# Swapping residues in a nanobody against NapD

The target was the chaperone NapD from Desulfobulbaceae.

Target sequence: MLVASGYVEVNEESELEQVKATLEADNIEVTEAQGVKIVFLIERDRAGEVKAALDGLKDIPGVRTVYLAYYSLECSDQEKDELLA

Starting nanobody, numbered sequentially along the chain: EVQLVESGGGTVQPGGSLRLSCEVSGTSFLPLFEGWDRQAPGKQRELVATILINGRTFYADSVKGRFAISRDKDKNTVYLEMNNLKPEDTAVYYCDVISINLDSGGASHSWGQGTQVTVSS

Predicted structure:
């Protein structure tokens, strides 16, 4: 089980509910939302699945930035480096 | 800024119990990852127990079934209940927290000063 957590920033507060709904539809838990920030928690069985979910965050309409605050160390150091910018 | 205050360490006999507490304080912070590490003399620091923002918990194999991590959100306090303590549990125990700042953004990883746990026969 691998975990990634951080937040996305939306372009405007008015887009927050739409972006939150999109995250939830993609099976990404929203644990908190305040202002333009939505806190996410991604849990997957494989590093590739976590990477795919993280990469997809940038493509969600209304998302301005993605900030990764934590990633599980169950994968190799090389895989962790590939997931982080 | 985030501040951590640890308590509850001490000396016990094998088979005894202790409860560690870590009070987390600060402004505009949201804890994503809260846990306990330990470091015995001459050893590397190791993760003991973790509780995630969604309540999911993880334990090192060496402590499963004996230790329990919990959180009181109202008090911003993380607890580690340690039962059936063994001499090999002797270490300095550190509370650690990864948090984000909801106002300014960004993340930080903070540790407490450590509390000594000694299990002596």
């Amino acid at each position: 089980m691998l975990v990634a957590s951080g937040y996305v920033e939306v372009n405007e507060e008015s887009e927050l509910e739409q972006v939150k709904a999109t995250l939830e539809a993609d099976n990404i838990e929203v644990t908190e939302a305040q202002g333009v920030k939505i806190v996410f928690l991604i849990e997957r069985d494989r590093a590739g699945e976590v990477k795919a979910a993280l990469d997809g965050l940038k493509d969600i309409p209304g998302v301005r930035t993605v900030y990764l605050a934590y990633y599980s160390l169950e994968c190799s150091d090389q895989e962790k480096d590939e997931l982080l910018a | 800024e985030v501040q951590l205050v640890e308590s509850g360490g001490g000396t016990v006999q094998p088979g005894g119990s202790l409860r560690l507490s870590c009070e987390v304080s600060g402004t505009s912070f949201l804890p994503l990852f809260e846990g306990w590490d330990r470091q015995a003399p001459g050893k590397q620091r190791e993760l003991v127990a973790t509780i995630l923002i969604n309540g999911r918990t993880f334990y090192a194999d060496s402590v499963k079934g004996r230790f329990a991590i919990s959180r009181d959100k109202d008090k911003n306090t993380v607890y580690l209940e340690m039962n059936n303590l063994k001499p090999e549990d002797t270490a300095v125990y550190y509370c650690d927290v990864i948090s984000i700042n909801l106002d300014s953004g960004g993340a930080s990883h903070s540790w407490g000063q450590g509390t000594q746990v000694t299990v002596s026969s």

Every structure and binding effect described here was predicted by computer, not measured.

Step 1. G106Y drew a prediction of weaker binding. Gly106, in the binder's CDR3 loop, had made a backbone hydrogen bond to Tyr7 on a target strand. With tyrosine there, no reliable pose emerged, perhaps because the ring had no room. The parent sequence, meaning the best design so far, stayed as it was.

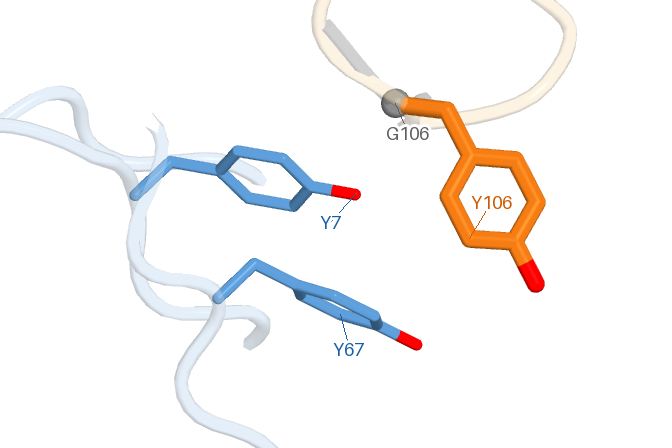
G106Y near target Tyr7 and Tyr67, with the old side chain in gray, the new one in orange and target residues in blue. Here and below, any dashes link polar atoms that lie close in one sampled model; a bond that most other predictions lack is treated as absent in the text.

Step 2. Adding A107S+H109R to CDR3 was expected to tighten binding. Ser107 kept alanine's backbone hydrogen bond to target Tyr67 and its contacts with target Tyr67 and Ala69, while adding another hydrogen bond to Tyr67. Position 109 had no lasting contact before or after. The hydroxyl was a plausible source of the gain, but the swaps were not separated. Both entered the parent sequence.

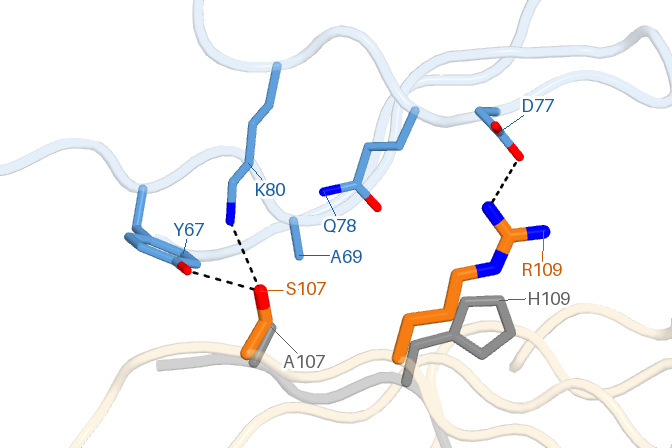
A107S+H109R with target Tyr67, Ala69, Asp77, Gln78 and Lys80.

Step 3. Next came F33V+D103E, which helped predicted binding. In CDR1, Phe33 had rested against target Val3, Ser5 and Tyr70, whereas valine reached only Tyr70. In CDR3, Asp103 had grazed target Gln34 and Lys37, and glutamate grazed only Lys37. Binder Phe58 also lost target Val3. These thinner contacts did not explain the gain, but both swaps were carried forward.

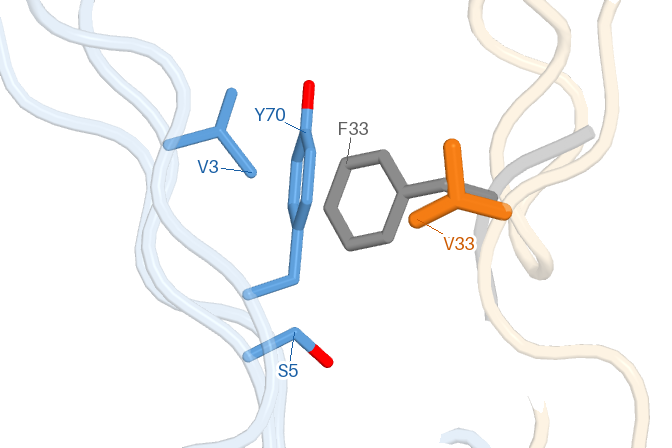
F33V with target Val3, Ser5 and Tyr70.

Step 4. For N54L+G105S, the predicted call was far worse, and the pair was dropped. Asn54 in CDR2 had hydrogen-bonded to target Glu29 and Glu43 and leaned on target Leu41, while Gly105 in CDR3 had only brushed target Tyr7 and Lys37. The variant had no dependable pose. Leucine's side chain cannot donate hydrogen bonds, though either swap could have been responsible.

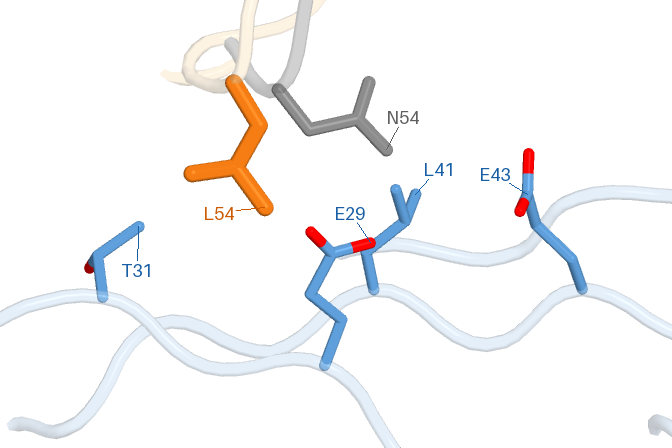
N54L with target Glu29, Thr31, Leu41 and Glu43.

Step 5. Adding G106Y to the current parent sequence was expected to make binding far weaker. Tyr106 lost glycine's bond to target Tyr7 and found no stable replacement. Binder Ser107 lost its backbone bond to target Tyr67, and binder Leu32 left target Ser5, although binder Arg56 gained target Met1. The disruption appeared to spread along the loop, and the swap was discarded.

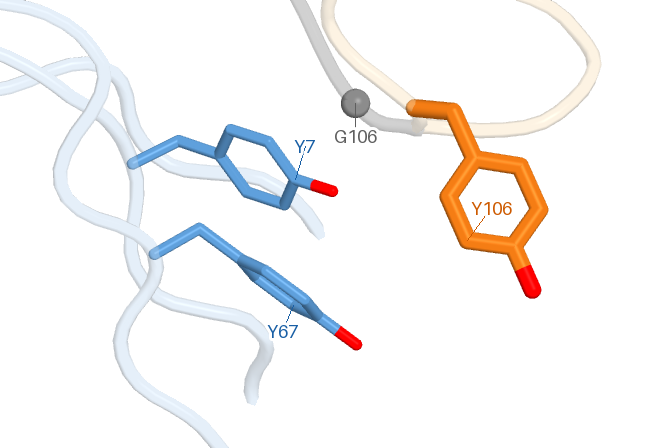
G106Y with target Tyr7 and Tyr67.

Step 6. Then came L52I+G106A, which badly hurt predicted binding and was not kept. In CDR2, Ile52 retained leucine's contacts with target Leu41 and Tyr70 but lost target Val3. Ala106 gave up the backbone bond to target Tyr7, which passed to binder Gly105. Bonds from binder Asn54 to target Glu29 and binder Leu102 to target Lys37 also vanished. Even a methyl group may have unsettled CDR3, but Ile52 could have shared the blame.

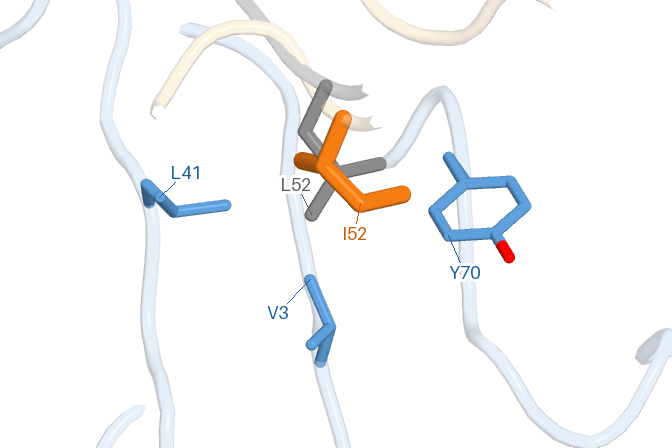
L52I with target Val3, Leu41 and Tyr70.

Step 7. On G106S, the computed verdict was worse. The backbone bond to target Tyr7 again moved to binder Gly105, and binder Ser107 lost its backbone bond to target Tyr67. Since tyrosine, alanine and serine had all given up glycine's bond, this spot probably needed its small size or backbone freedom. Gly106 stayed.

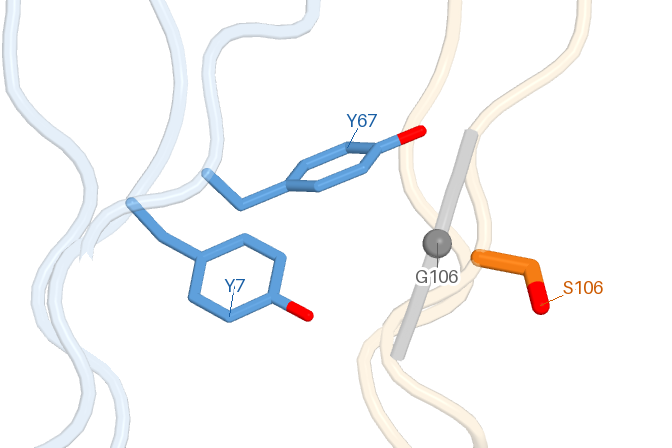
G106S with target Tyr7 and Tyr67.

Step 8. Introducing S107P was predicted to weaken binding sharply. Serine's hydrogen bonds to target Tyr67 disappeared, and proline lay against target Tyr7 instead, whose backbone bond shifted from binder Gly106 to Gly105. Proline has neither a backbone NH nor a hydroxyl, which likely made it a poor partner for this strand. Ser107 was retained.

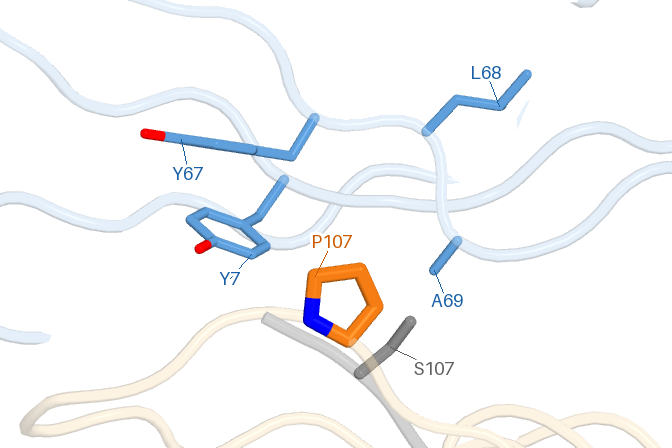
S107P with target Tyr7, Tyr67, Leu68 and Ala69.

Step 9. The next pair, R56L+S107R, did heavy damage to predicted binding and was set aside. Arg56 in CDR2 had formed a salt bridge with target Glu43, and Ser107 had hydrogen-bonded to target Tyr67. No trustworthy pose was found for the variant. Losing the charge at one site or adding bulk at the other could each have mattered.

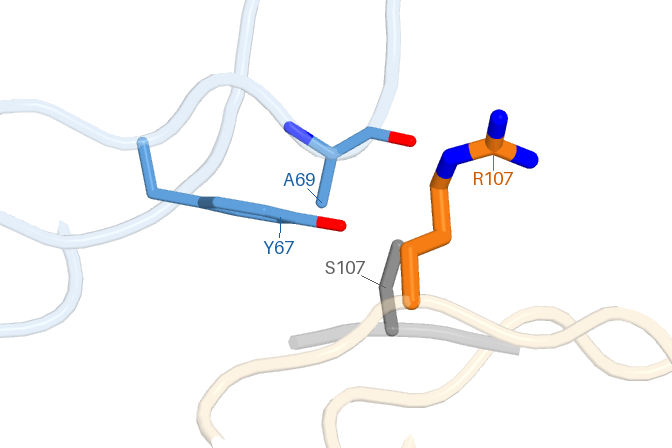
S107R, with the variant laid onto the earlier design's pose, beside target Tyr67 and Ala69.

Step 10. For G105S alone, the predicted call was worse. Like glycine, serine only skimmed target Tyr7 and Lys37. However, backbone bonding to Lys37 moved from binder Leu102 to binder Asn101 and Ser104, and binder Asn54 lost its bond to target Glu43. Glycine seemed to matter mainly for the loop's shape, and it stayed.

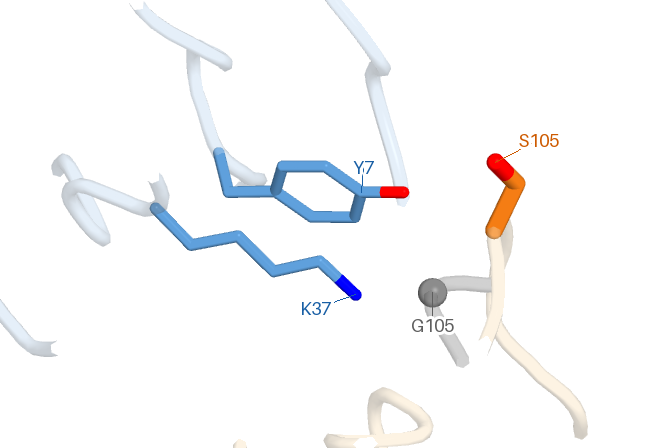
G105S with target Tyr7 and Lys37.

Step 11. Adding L52V was expected to make binding tighter. Leucine had touched target Val3, Leu41 and Tyr70, while valine touched only Val3. Binder Arg56 gained target Met1 and binder Phe58 gained target Ser72, though binder Asn54 lost its bond to target Glu29. The shorter side chain may have let CDR2 settle more comfortably. Val52 joined the parent sequence.

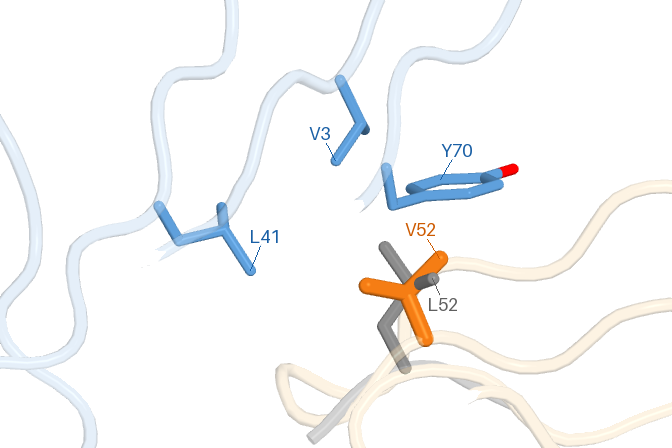
L52V with target Val3, Leu41 and Tyr70.

Step 12. Next was R56K+F58W, which hurt predicted binding. Lysine preserved the salt bridge to target Glu43 but lost arginine's contacts with target Met1 and Val3. Phe58 had sat against target Val3 and Ser72, whereas tryptophan made no lasting contact. Keeping the charge was apparently not enough for this pair, and neither swap was kept.

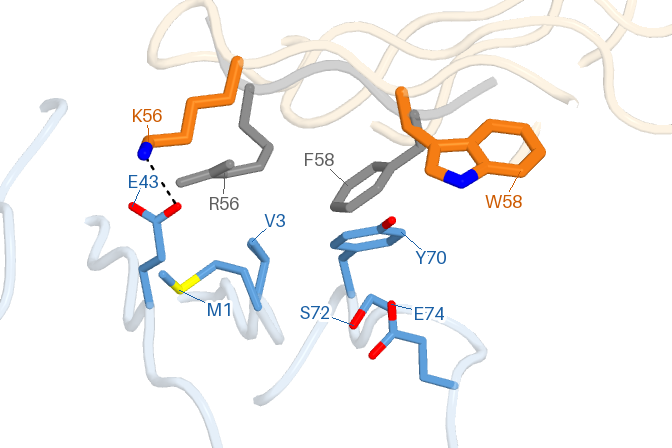
R56K+F58W with target Met1, Val3, Glu43, Tyr70, Ser72 and Glu74.

Step 13. On V33F+F58Y, the computed verdict was far worse. Phe33 regained target Val3 and Ser5 alongside Tyr70. Tyr58 kept Val3, traded target Ser72 for Met1 and hydrogen-bonded to target Glu43. The richer contacts did not explain the loss, although the result was consistent with a preference for valine at 33. Both swaps were dropped.

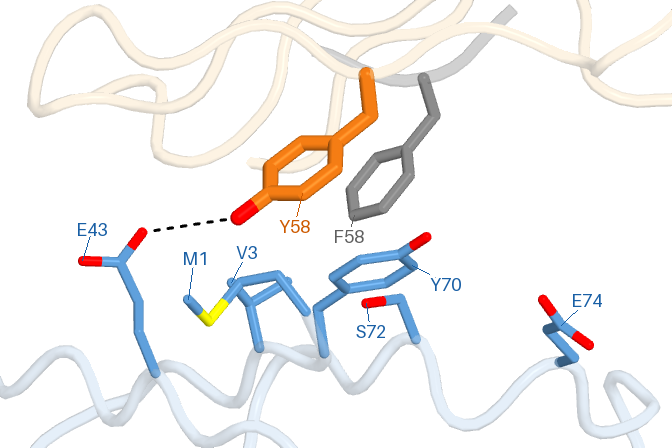
F58Y with target Met1, Val3, Glu43, Tyr70, Ser72 and Glu74.

Step 14. Adding I53M+S107R was predicted to make binding much weaker. In CDR2, Met53 lost isoleucine's contact with target Thr31. Arg107 kept the backbone bond to target Tyr67 but exchanged serine's additional bond for one to the backbone of target Ala69. Binder Leu102 and Gly106 lost their backbone bonds to target Lys37 and Tyr7. Arginine may have displaced CDR3, but its effect was not isolated. The parent sequence stood.

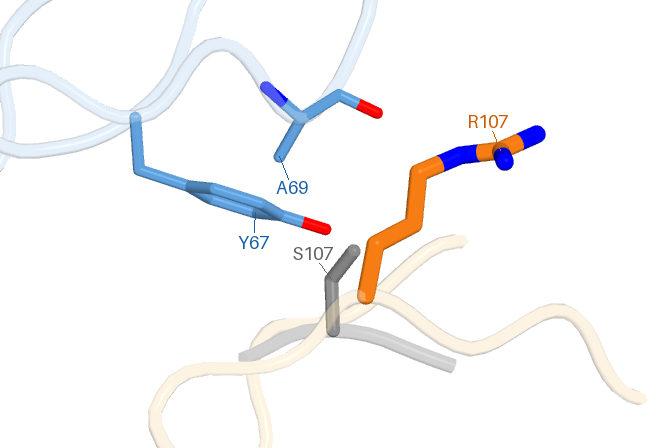
S107R with target Tyr67 and Ala69.

Step 15. Then came N54S+R56L, which greatly harmed predicted binding. Ser54 still hydrogen-bonded to target Glu43 but lost asparagine's contact with target Leu41. Leu56 touched target Met1 and Glu43, yet lost target Val3 and the salt bridge. A greasy side chain beside a carboxylate was a likely cost, though the serine may have contributed. Neither was kept.

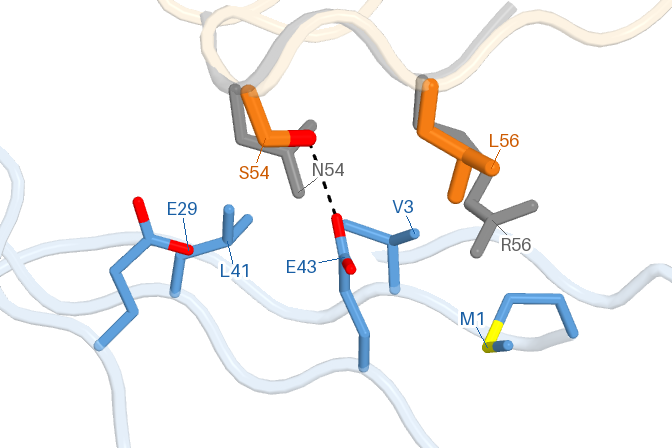
N54S+R56L with target Met1, Val3, Glu29, Leu41 and Glu43.

Step 16. For P31H, the predicted call was better, and the swap was carried forward. Neither residue at this CDR1 position held a stable contact, and neighboring Leu30 lost target Glu32. The contacts offered no explanation, although removing proline may have relaxed the loop.

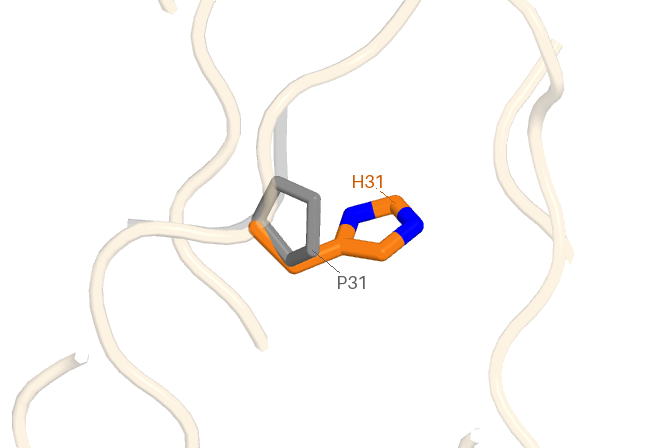
P31H, with no target residue close enough to be drawn.

The best design overall carried P31H+F33V+L52V+D103E+A107S+H109R. It was predicted to bind far better than the starting nanobody, with a confidently modelled interface.

Final sequence: EVQLVESGGGTVQPGGSLRLSCEVSGTSFLHLVEGWDRQAPGKQRELVATIVINGRTFYADSVKGRFAISRDKDKNTVYLEMNNLKPEDTAVYYCDVISINLESGGSSRSWGQGTQVTVSS

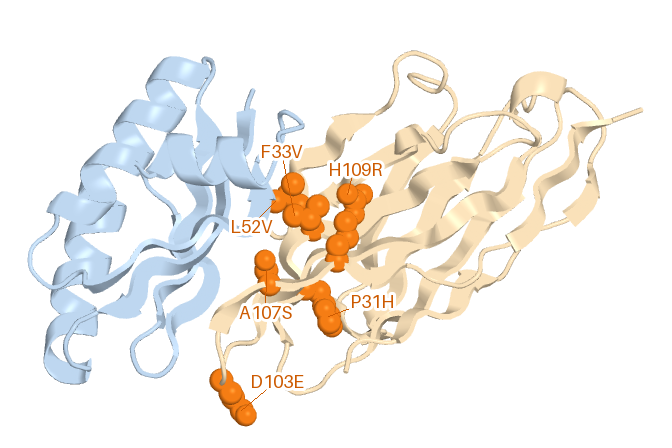
The final complex, with the target in pale blue, the binder in pale orange and side chains that differ from the start as orange spheres.

Against this target, the predictions favored a CDR3 that made backbone hydrogen bonds to the strands, from binder Gly106 to target Tyr7 and from binder Ser107 to target Tyr67. They favored glycine at 105 and 106, and a small hydroxyl at 107 was part of an improved pair. Side chains at 106 and proline at 107 were the clearest things to avoid.

Around those bonds, the model placed nonpolar binder residues on the target's strands: Val33, Val52 and Ile98 on Tyr70, Ile100 across Gly6, Tyr7, Val39 and Ala69, and Ile53 on Thr31. Binder Leu30, Leu32 and Leu102 met target Val39, Ser5 and Gln34, respectively. The predictions preferred valine to leucine at 52, and possibly to phenylalanine at 33, so extra bulk and extra contacts were no guarantee of improvement.

At target Glu43, they favored a hydrogen bond from binder Asn54 and a salt bridge from binder Arg56, with binder Phe58 nearby on target Val3 and Ser72. Leucine at 54 or 56, larger rings at 58 and arginine at 107 all appeared only in variants predicted to bind worse, but always alongside another swap, so those warnings were less certain.